Binder substitutions against immunity protein Imm1

Target, immunity protein Imm1: MLKGAEAVFAKEHSGSPLLLASREAVDRMIDALMGGHPHGEMAKLTSLDRETLPSGEPDHEFLVGVDPDGKVGIVCFADAEASFVPKGVAVREEVTYMLLTYPRDFLESPEIPIDLVRRATKEFVHSGGLRPTCIEWQEEPY

Starting minibinder, 74 residues: VQPRSRDDRRFAEAVAREFAFQNGSKVLDVQAVRDEDGDLYFEAVLEYPDGDLAVLSIARLDPDNAKLGLRFLN

The predicted pose of the binder on its target:
């Protein structure tokens, strides 16, 4: 049985991350981001179902960002080998999402419809932290 | 020519993790940033136990060394 993922998108989540162990929990997290949060519109997720690095740290990262006005968002999957964002459909070539008050920049038109953000995030959590297959990915240029 | 930013990202991630370990913080994210001259460096967002956030700038000088800078976010 999978353990799920931990998520952080507010400063009070430091030391007390959200547990995402169901599709409903994923939707609640995304709904909270869509409703606006003073610390930003992006969450960092790590799967509890992946082995850690020898240092004890996670070997991956999954970022989830939302833009309620545009009804779009972004996902970003990174592991030890590369970092990936979607080949998006939105017109904005460069975008910035706030992660805990930090401006995180993305290039090459990476935004996707919010429904696809939800689907990808559920797949990440319920696959045990694998890169979602429902996304057509491109590697970040840096 | 191969993508040098991938190797530089791995280096920056390792530097950030070591810095965070020694300073009691966690690395939340690492991204590539271009300076005013167009040169690539990396920024790591660090989270401290009290919820304070800092940004560690990491500019690789050679295979084994980096110039570091630290700033706290408001």
């Amino acid at each position: 049985m999978l353990k799920g993922a931990e998520a952080v998108f507010a400063k009070e989540h430091s030391g007390s991350p959200l547990l995402l162990a169901s599709r409903e929990a994923v939707d609640r997290m995304i709904d909270a981001l869509m409703g606006g949060h003073p610390h930003g519109e992006m969450a960092k997720l790590t799967s509890l179902d992946r082995e850690t690095l020898p240092s004890g740290e996670p070997d991956h990262e999954f970022l989830v960002g939302v833009d309620p006005d545009g009804k779009v968002g972004i996902v970003c999957f990174a592991d030890a080998e590369a970092s990936f964002v979607p080949k998006g459909v939105a017109v904005r070539e460069e975008v910035t999402y706030m992660l805990l008050t930090y401006p995180r920049d993305f290039l090459e038109s990476p935004e996707i419809p919010i429904d696809l953000v939800r689907r990808a995030t559920k797949e990440f959590v319920h696959s045990g932290g694998l890169r979602p297959t429902c996304i057509e990915w491109q590697e970040e240029p840096y | 020519v191969q993508p040098r930013s991938r190797d530089d990202r791995r280096f920056a991630e390792a530097v950030a993790r070591e810095f965070a370990f020694q300073n009691g913080s966690k690395v939340l994210d690492v991204q590539a940033v271009r300076d005013e001259d167009g040169d690539l460096y990396f920024e790591a967002v660090l989270e401290y136990p009290d919820g304070d956030l800092a940004v560690l700038s990491i500019a690789r000088l050679d295979p084994d060394n980096a110039k570091l800078g630290l700033r706290f976010l408001n």

The starting binder met Imm1 with a helix and a sheet. The helix faced a largely acidic surface that included target E57, E81 and E139. The sheet covered target L99, L100, Y102 and R104, reaching target K11 and S14 as well, while both elements touched the terminal target Y142.

All structures and outcomes here were computed, and none was tested in the laboratory. Each mutant was made from and compared with the template, meaning the best design up to that point. Residues belong to the binder unless marked as the target's.

1. E47M replaced a strand 2 glutamate that lay against target S14 and hydrogen-bonded to it. Predicted target engagement improved relative to the starting design. Methionine kept touching target S14 and added target V8 and L100, suggesting that a flexible nonpolar chain suited this patch better than a carboxylate. E47M was carried forward.

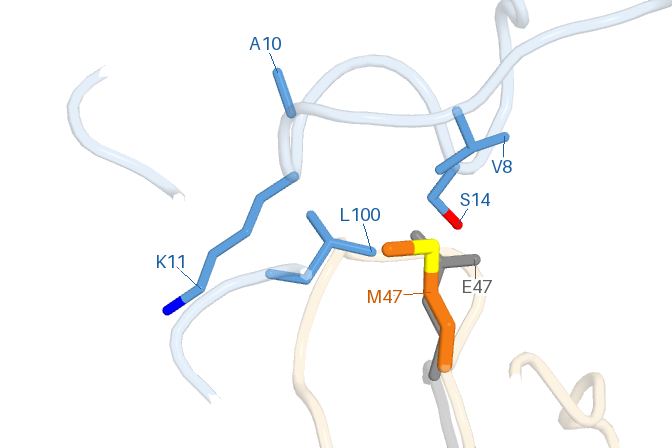
E47M beside target V8, A10, K11, S14 and L100, with the old side chain gray, the new one orange and target residues blue. Each close-up shows one of several predicted models, with close polar atoms joined by dashes; the discussion ignores those that don't recur across predictions.

2. R10L/A32I/V55Q changed a helix arginine bonded to the backbone of target E81, and two sheet residues resting on target Y142 and Y102, respectively. The combination was likely a severe setback. The binder could not be placed reliably on the target, so no new contacts could be read and no single substitution blamed.

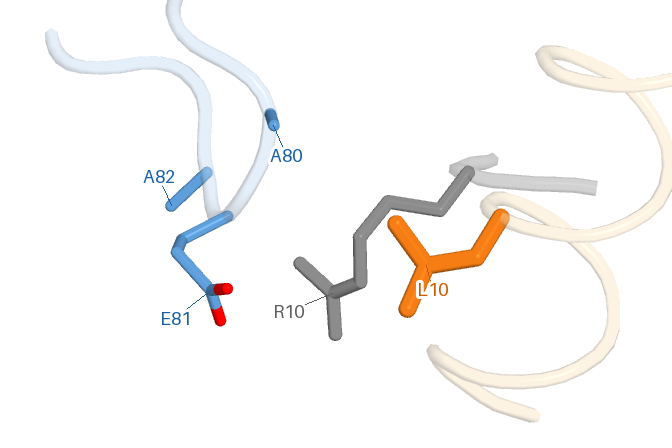
R10L with target A80, E81 and A82.

3. V1R replaced the first residue, which leaned on target P141. By the prediction, it had little effect on binding. The arginine only grazed target P141 and Y142, probably too loosely to matter.

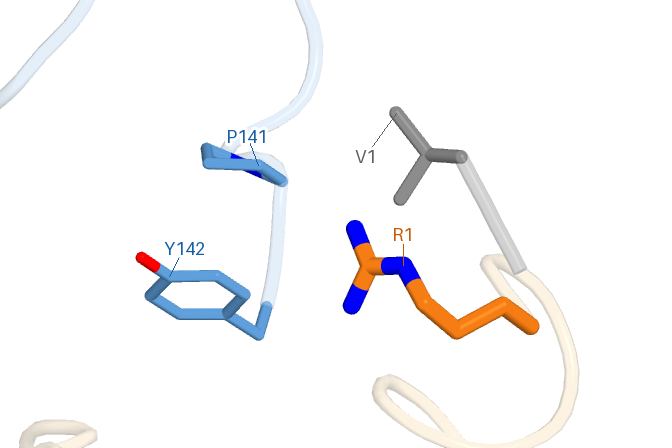
V1R near target P141 and Y142, with the old binder overlaid on the new pose.

4. R9S/L40F/M47F altered two residues touching target Y142, of which R9 also paired with target E140, along with the methionine on target V8, S14 and L100. Modelled binding suffered. F47 added target K11 and H13, but S9 scarcely reached target Y142 and F40 had no stable partner. The looser hold on that tyrosine may have outweighed any gain.

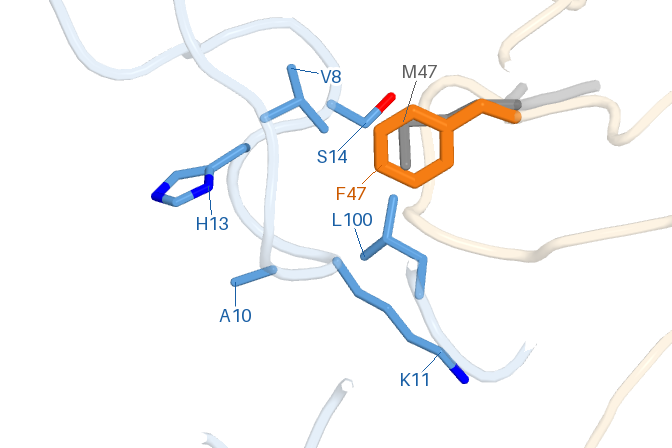
M47F among target V8, K11, H13, S14 and L100.

5. E13R reversed the charge of a helix residue with no lasting target contact. Computed engagement rose greatly over the template. R13 formed a salt bridge with target E61, lay against target D79 and hydrogen-bonded to its backbone, while R9 gained bonds to the backbone of target D79, A80 and A82. Exchanging an acid for a hydrogen-bond donor probably let the helix settle against this acidic surface. The template became E13R/E47M.

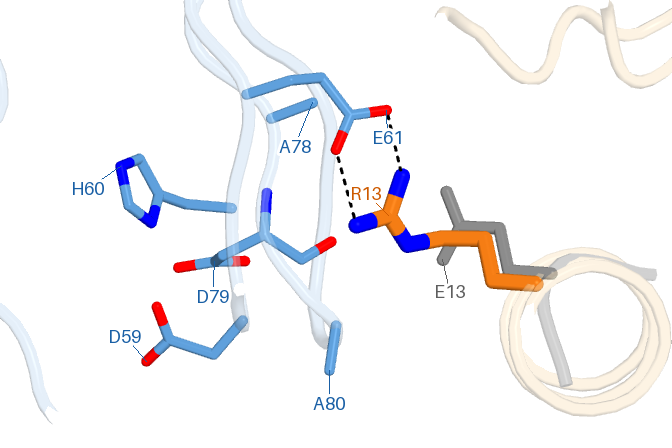
E13R with target D59, E61, D79 and A80.

6. V45W enlarged a strand 2 valine that rested on target Y102. This was likely a major step backward. Tryptophan touched target L99, L100 and Y102 and bonded to the backbone of target L99, but D29 lost its packing there and R9 lost two target partners, A80 and S83. The bulky ring may have shifted the binder out of its better fit.

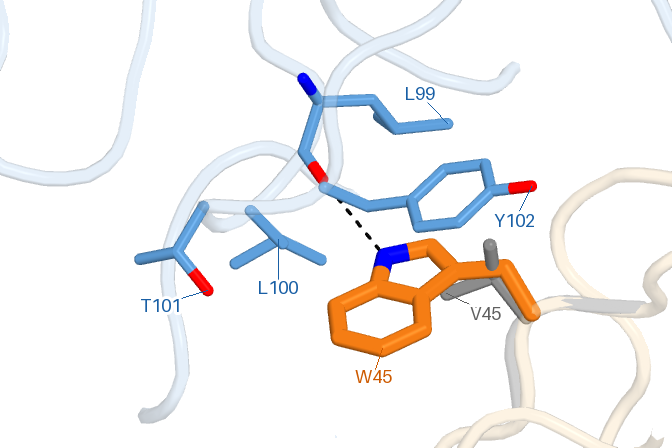
V45W beside target L99, L100, T101 and Y102.

7. D29E/M47L/G51Y changed an aspartate that touched target L99 and paired with target R104, the methionine on the target V8 and L100 patch, and a glycine skimming target K11 and S14. According to the model, binding fell sharply. E29 kept only the salt bridge, L47 touched only target S14, and Y51 made glancing contacts. Lost packing, plus lost backbone bonds from Y48 and P49 to target S14, could explain the drop, though no substitution was isolated.

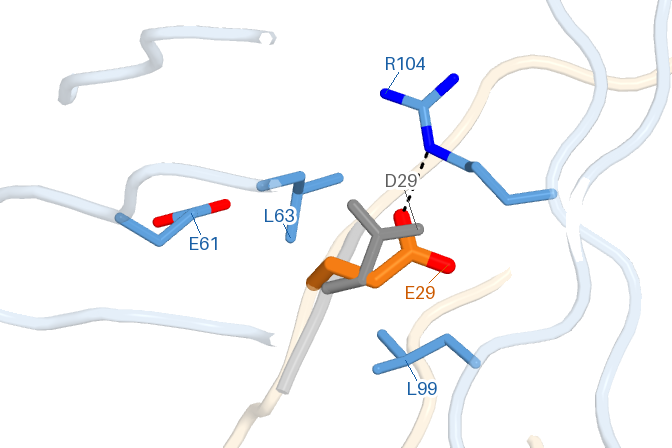
D29E with target E61, L63, L99 and R104.

8. V1F replaced the terminal valine, which had no settled contact in this template. Predicted binding was essentially unaffected. Phenylalanine found no partner either, so its extra nonpolar surface presumably went unused.

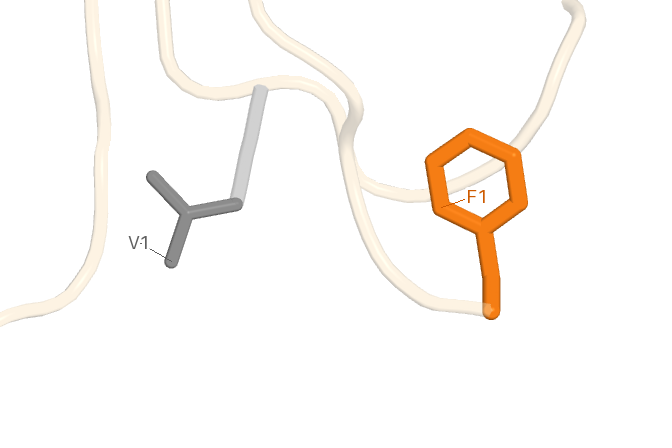
V1F, with the old binder overlaid on the new pose and no target residue close enough to draw.

9. M47T/G51N/L53W changed the methionine spanning target V8, K11, S14 and L100, the glycine near target K11, and a strand 3 leucine on target L100. Expected engagement was reduced relative to the template. N51 and W53 both gained packing and hydrogen bonds, but T47 reached only target S14, and Y48 and P49 lost their bonds to that serine. The new contacts apparently did not repay those losses.

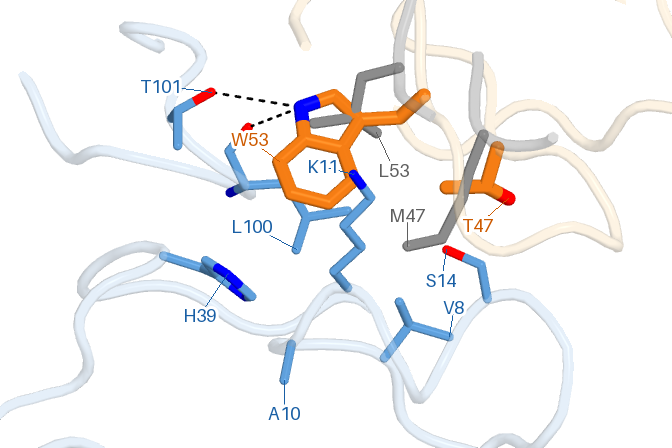
L53W and M47T with target V8, K11, S14, L100 and T101.

10. F42W enlarged a strand 2 phenylalanine that made no consistent target contact. It was likely a wash. Tryptophan reached target Y142, as did a hydrogen bond from R34, while F21 slipped off target S55. These small changes may have cancelled.

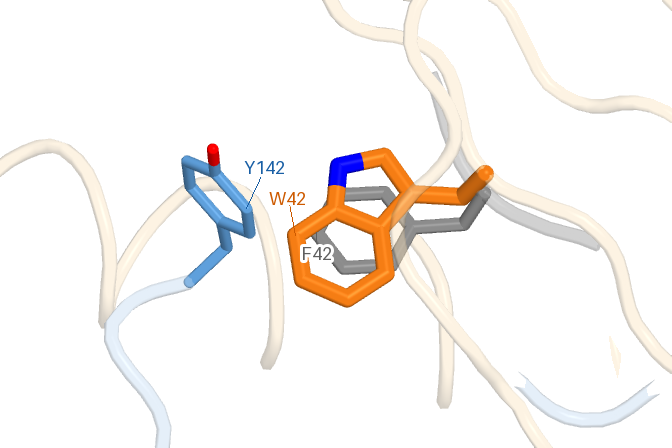
F42W beside target Y142.

11. D29W removed the strand 1 aspartate that lay on target L99 and formed a salt bridge with target R104. The model indicated much weaker binding. Tryptophan covered target L99, Y102 and R104 but could not pair with the charge, and R9 lost bonds to target A80 and A82. A compact acid seemed to suit this position better than a broad ring.

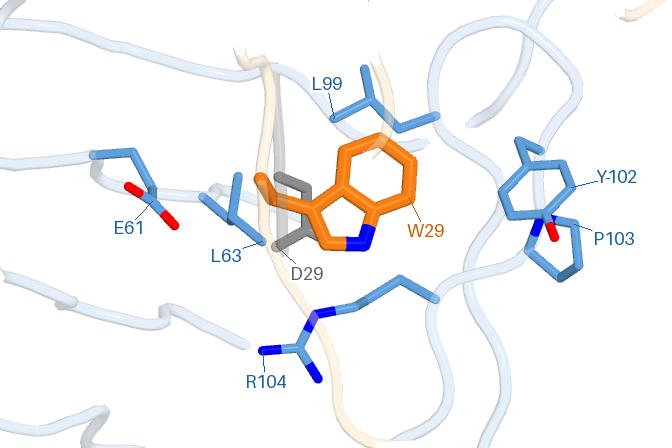
D29W among target E61, L99, Y102 and R104.

12. G51Q gave a side chain to the glycine that brushed target K11 and S14. Computed binding stayed about level. Glutamine lay against target K11 and E12, but the Y48 backbone lost its bond to target S14, plausibly an even trade.

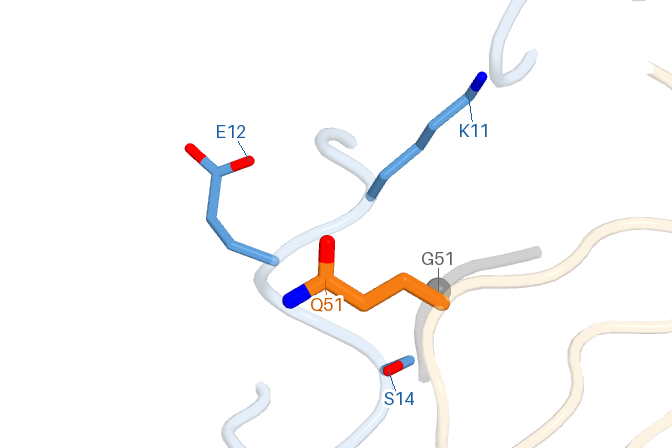
G51Q with target K11, E12 and S14.

13. L40Y replaced a strand 2 leucine resting on target Y142. Predicted engagement was comparable to the template's. Tyrosine touched the same residue, so the ring apparently offered little that leucine had not.

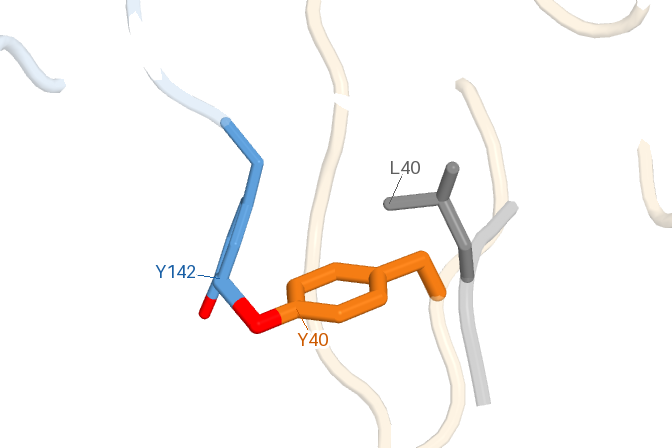
L40Y beside target Y142.

14. R13H replaced the arginine that paired with target E61 and bonded to the backbone of target D79. The change was likely neutral. Histidine lost the salt bridge but kept the backbone bond and touched target A80. This suggested that the earlier gain owed more to donating that bond, or to removing the glutamate, than to the ion pair. R13 stayed in the template.

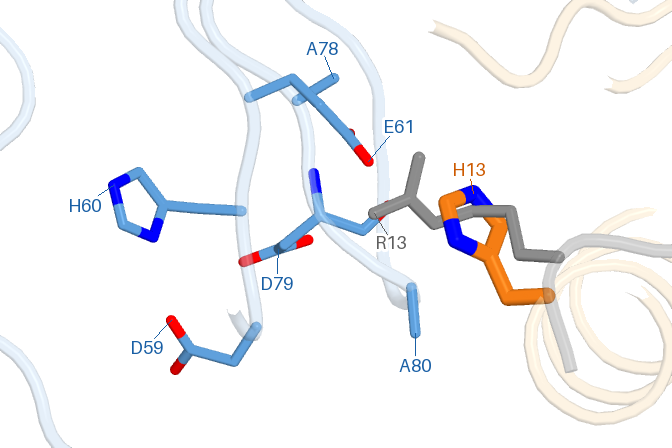
R13H with target E61, A78, D79 and A80.

15. F42L shrank the phenylalanine that had no regular target partner. From the prediction, it probably diminished binding. Leucine had no partner either, so direct contacts did not explain the result. R9, however, left the backbone of target D79, A80 and A82 for a position near target E140 and the like-charged target R104. An aromatic residue at 42 may have supported the helix from within the binder.

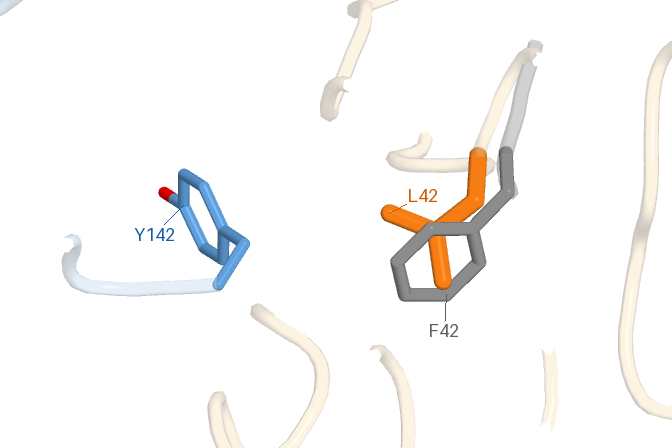
F42L with target Y142.

16. L28G removed a strand 1 side chain lying loosely by target K44, E61, L63, L99 and L100. Modelled binding weakened. Glycine made only faint contacts, and R9 again left the backbone around target D79. Glycine favors strands poorly, so it may have loosened the sheet as well as leaving a gap.

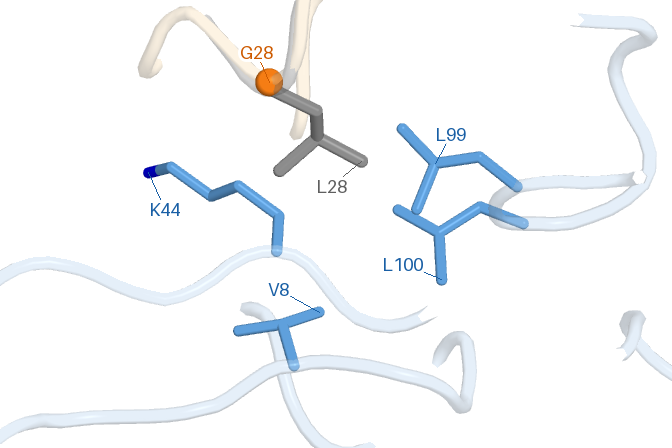
L28G with target V8, K44, L99 and L100.

17. L28F/Q31E/G51D changed that same leucine, a glutamine that lay on target R104 and bonded to the backbone of target P103 and D105, and the glycine near target K11 and S14. Expected engagement resembled the template's. F28 met target V8, K44 and L100, E31 paired with target R104, and D51 bonded to target S14. These gains were perhaps offset because E31 sat near the acidic target D105 and M47 lost target V8 and L100.

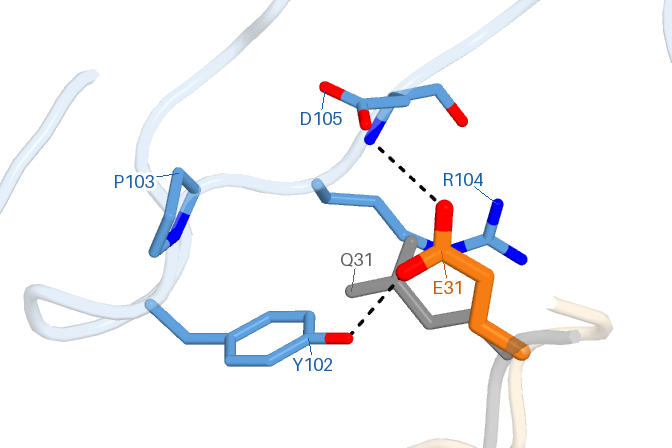
Q31E beside target Y102, P103, R104 and D105.

18. V1R/R10K/V45L changed the unengaged first residue, an arginine paired with target E81, and the valine on target Y102. The combination was likely an improvement. R1 formed a salt bridge with target E139, K10 preserved the one with target E81, and L45 spanned target L99 and Y102, although R9 lost several hydrogen bonds. Leucine may have filled space that tryptophan overfilled. V1R alone had been neutral on an earlier template, but the credit could not be divided here. All three were carried forward.

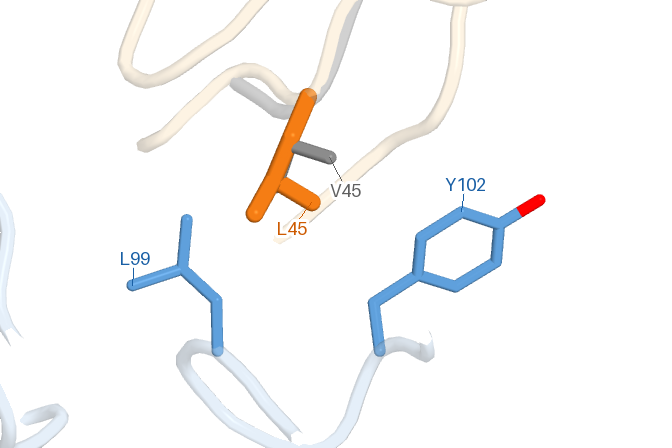
V45L beside target L99 and Y102.

19. N74D made an acid of the last residue, which lightly brushed target K11. Predicted binding hardly changed. Aspartate formed no lasting contact, perhaps because the chain end was too mobile to hold a salt bridge, and N74 was retained.

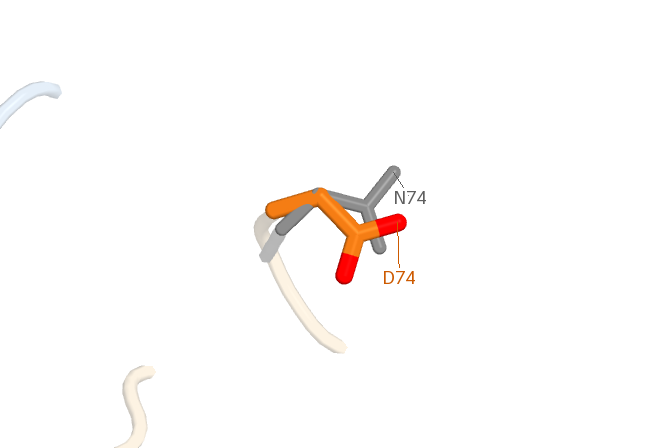
N74D, with no target residue close enough to draw.

The best design overall was V1R/R10K/E13R/V45L/E47M, which had a confidently modelled interface and was predicted to bind far better than the start.

Its sequence: RQPRSRDDRKFARAVAREFAFQNGSKVLDVQAVRDEDGDLYFEALLMYPDGDLAVLSIARLDPDNAKLGLRFLN

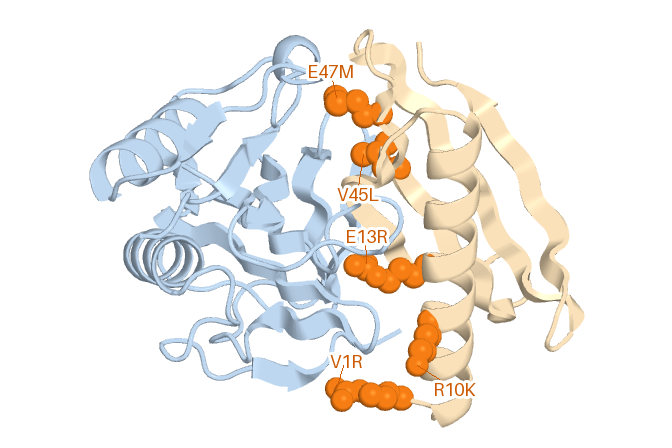
The final complex, with the target pale blue, the binder pale orange and side chains that differ from the start as orange spheres.

The predictions favored a helix rich in basic residues and hydrogen-bond donors opposite the acidic surface of Imm1. The clearest preference was at position 13, where arginine or histidine reached the backbone of target D79. Around it, R9 bonded to the same target residue, R6 paired with target E139, K10 with target E81, and R17 with target E57 and E61.

On the sheet, they favored aspartate at 29 against target R104 and medium-sized nonpolar side chains over the hydrophobic patch: methionine at 47 for target V8 and L100, leucine or valine at 45 for target Y102, and a hydrophobic residue at 28. An aromatic residue was preferred at 42, even without direct contact. Single substitutions at 1, 40, 51 and 74 made little difference.

The predictions argued against glutamate at 13 or 47, tryptophan at 29 or 45, glycine at 28 and leucine at 42. A larger side chain often made more contacts of its own while its neighbors lost theirs, so the fit of the whole interface was the better guide.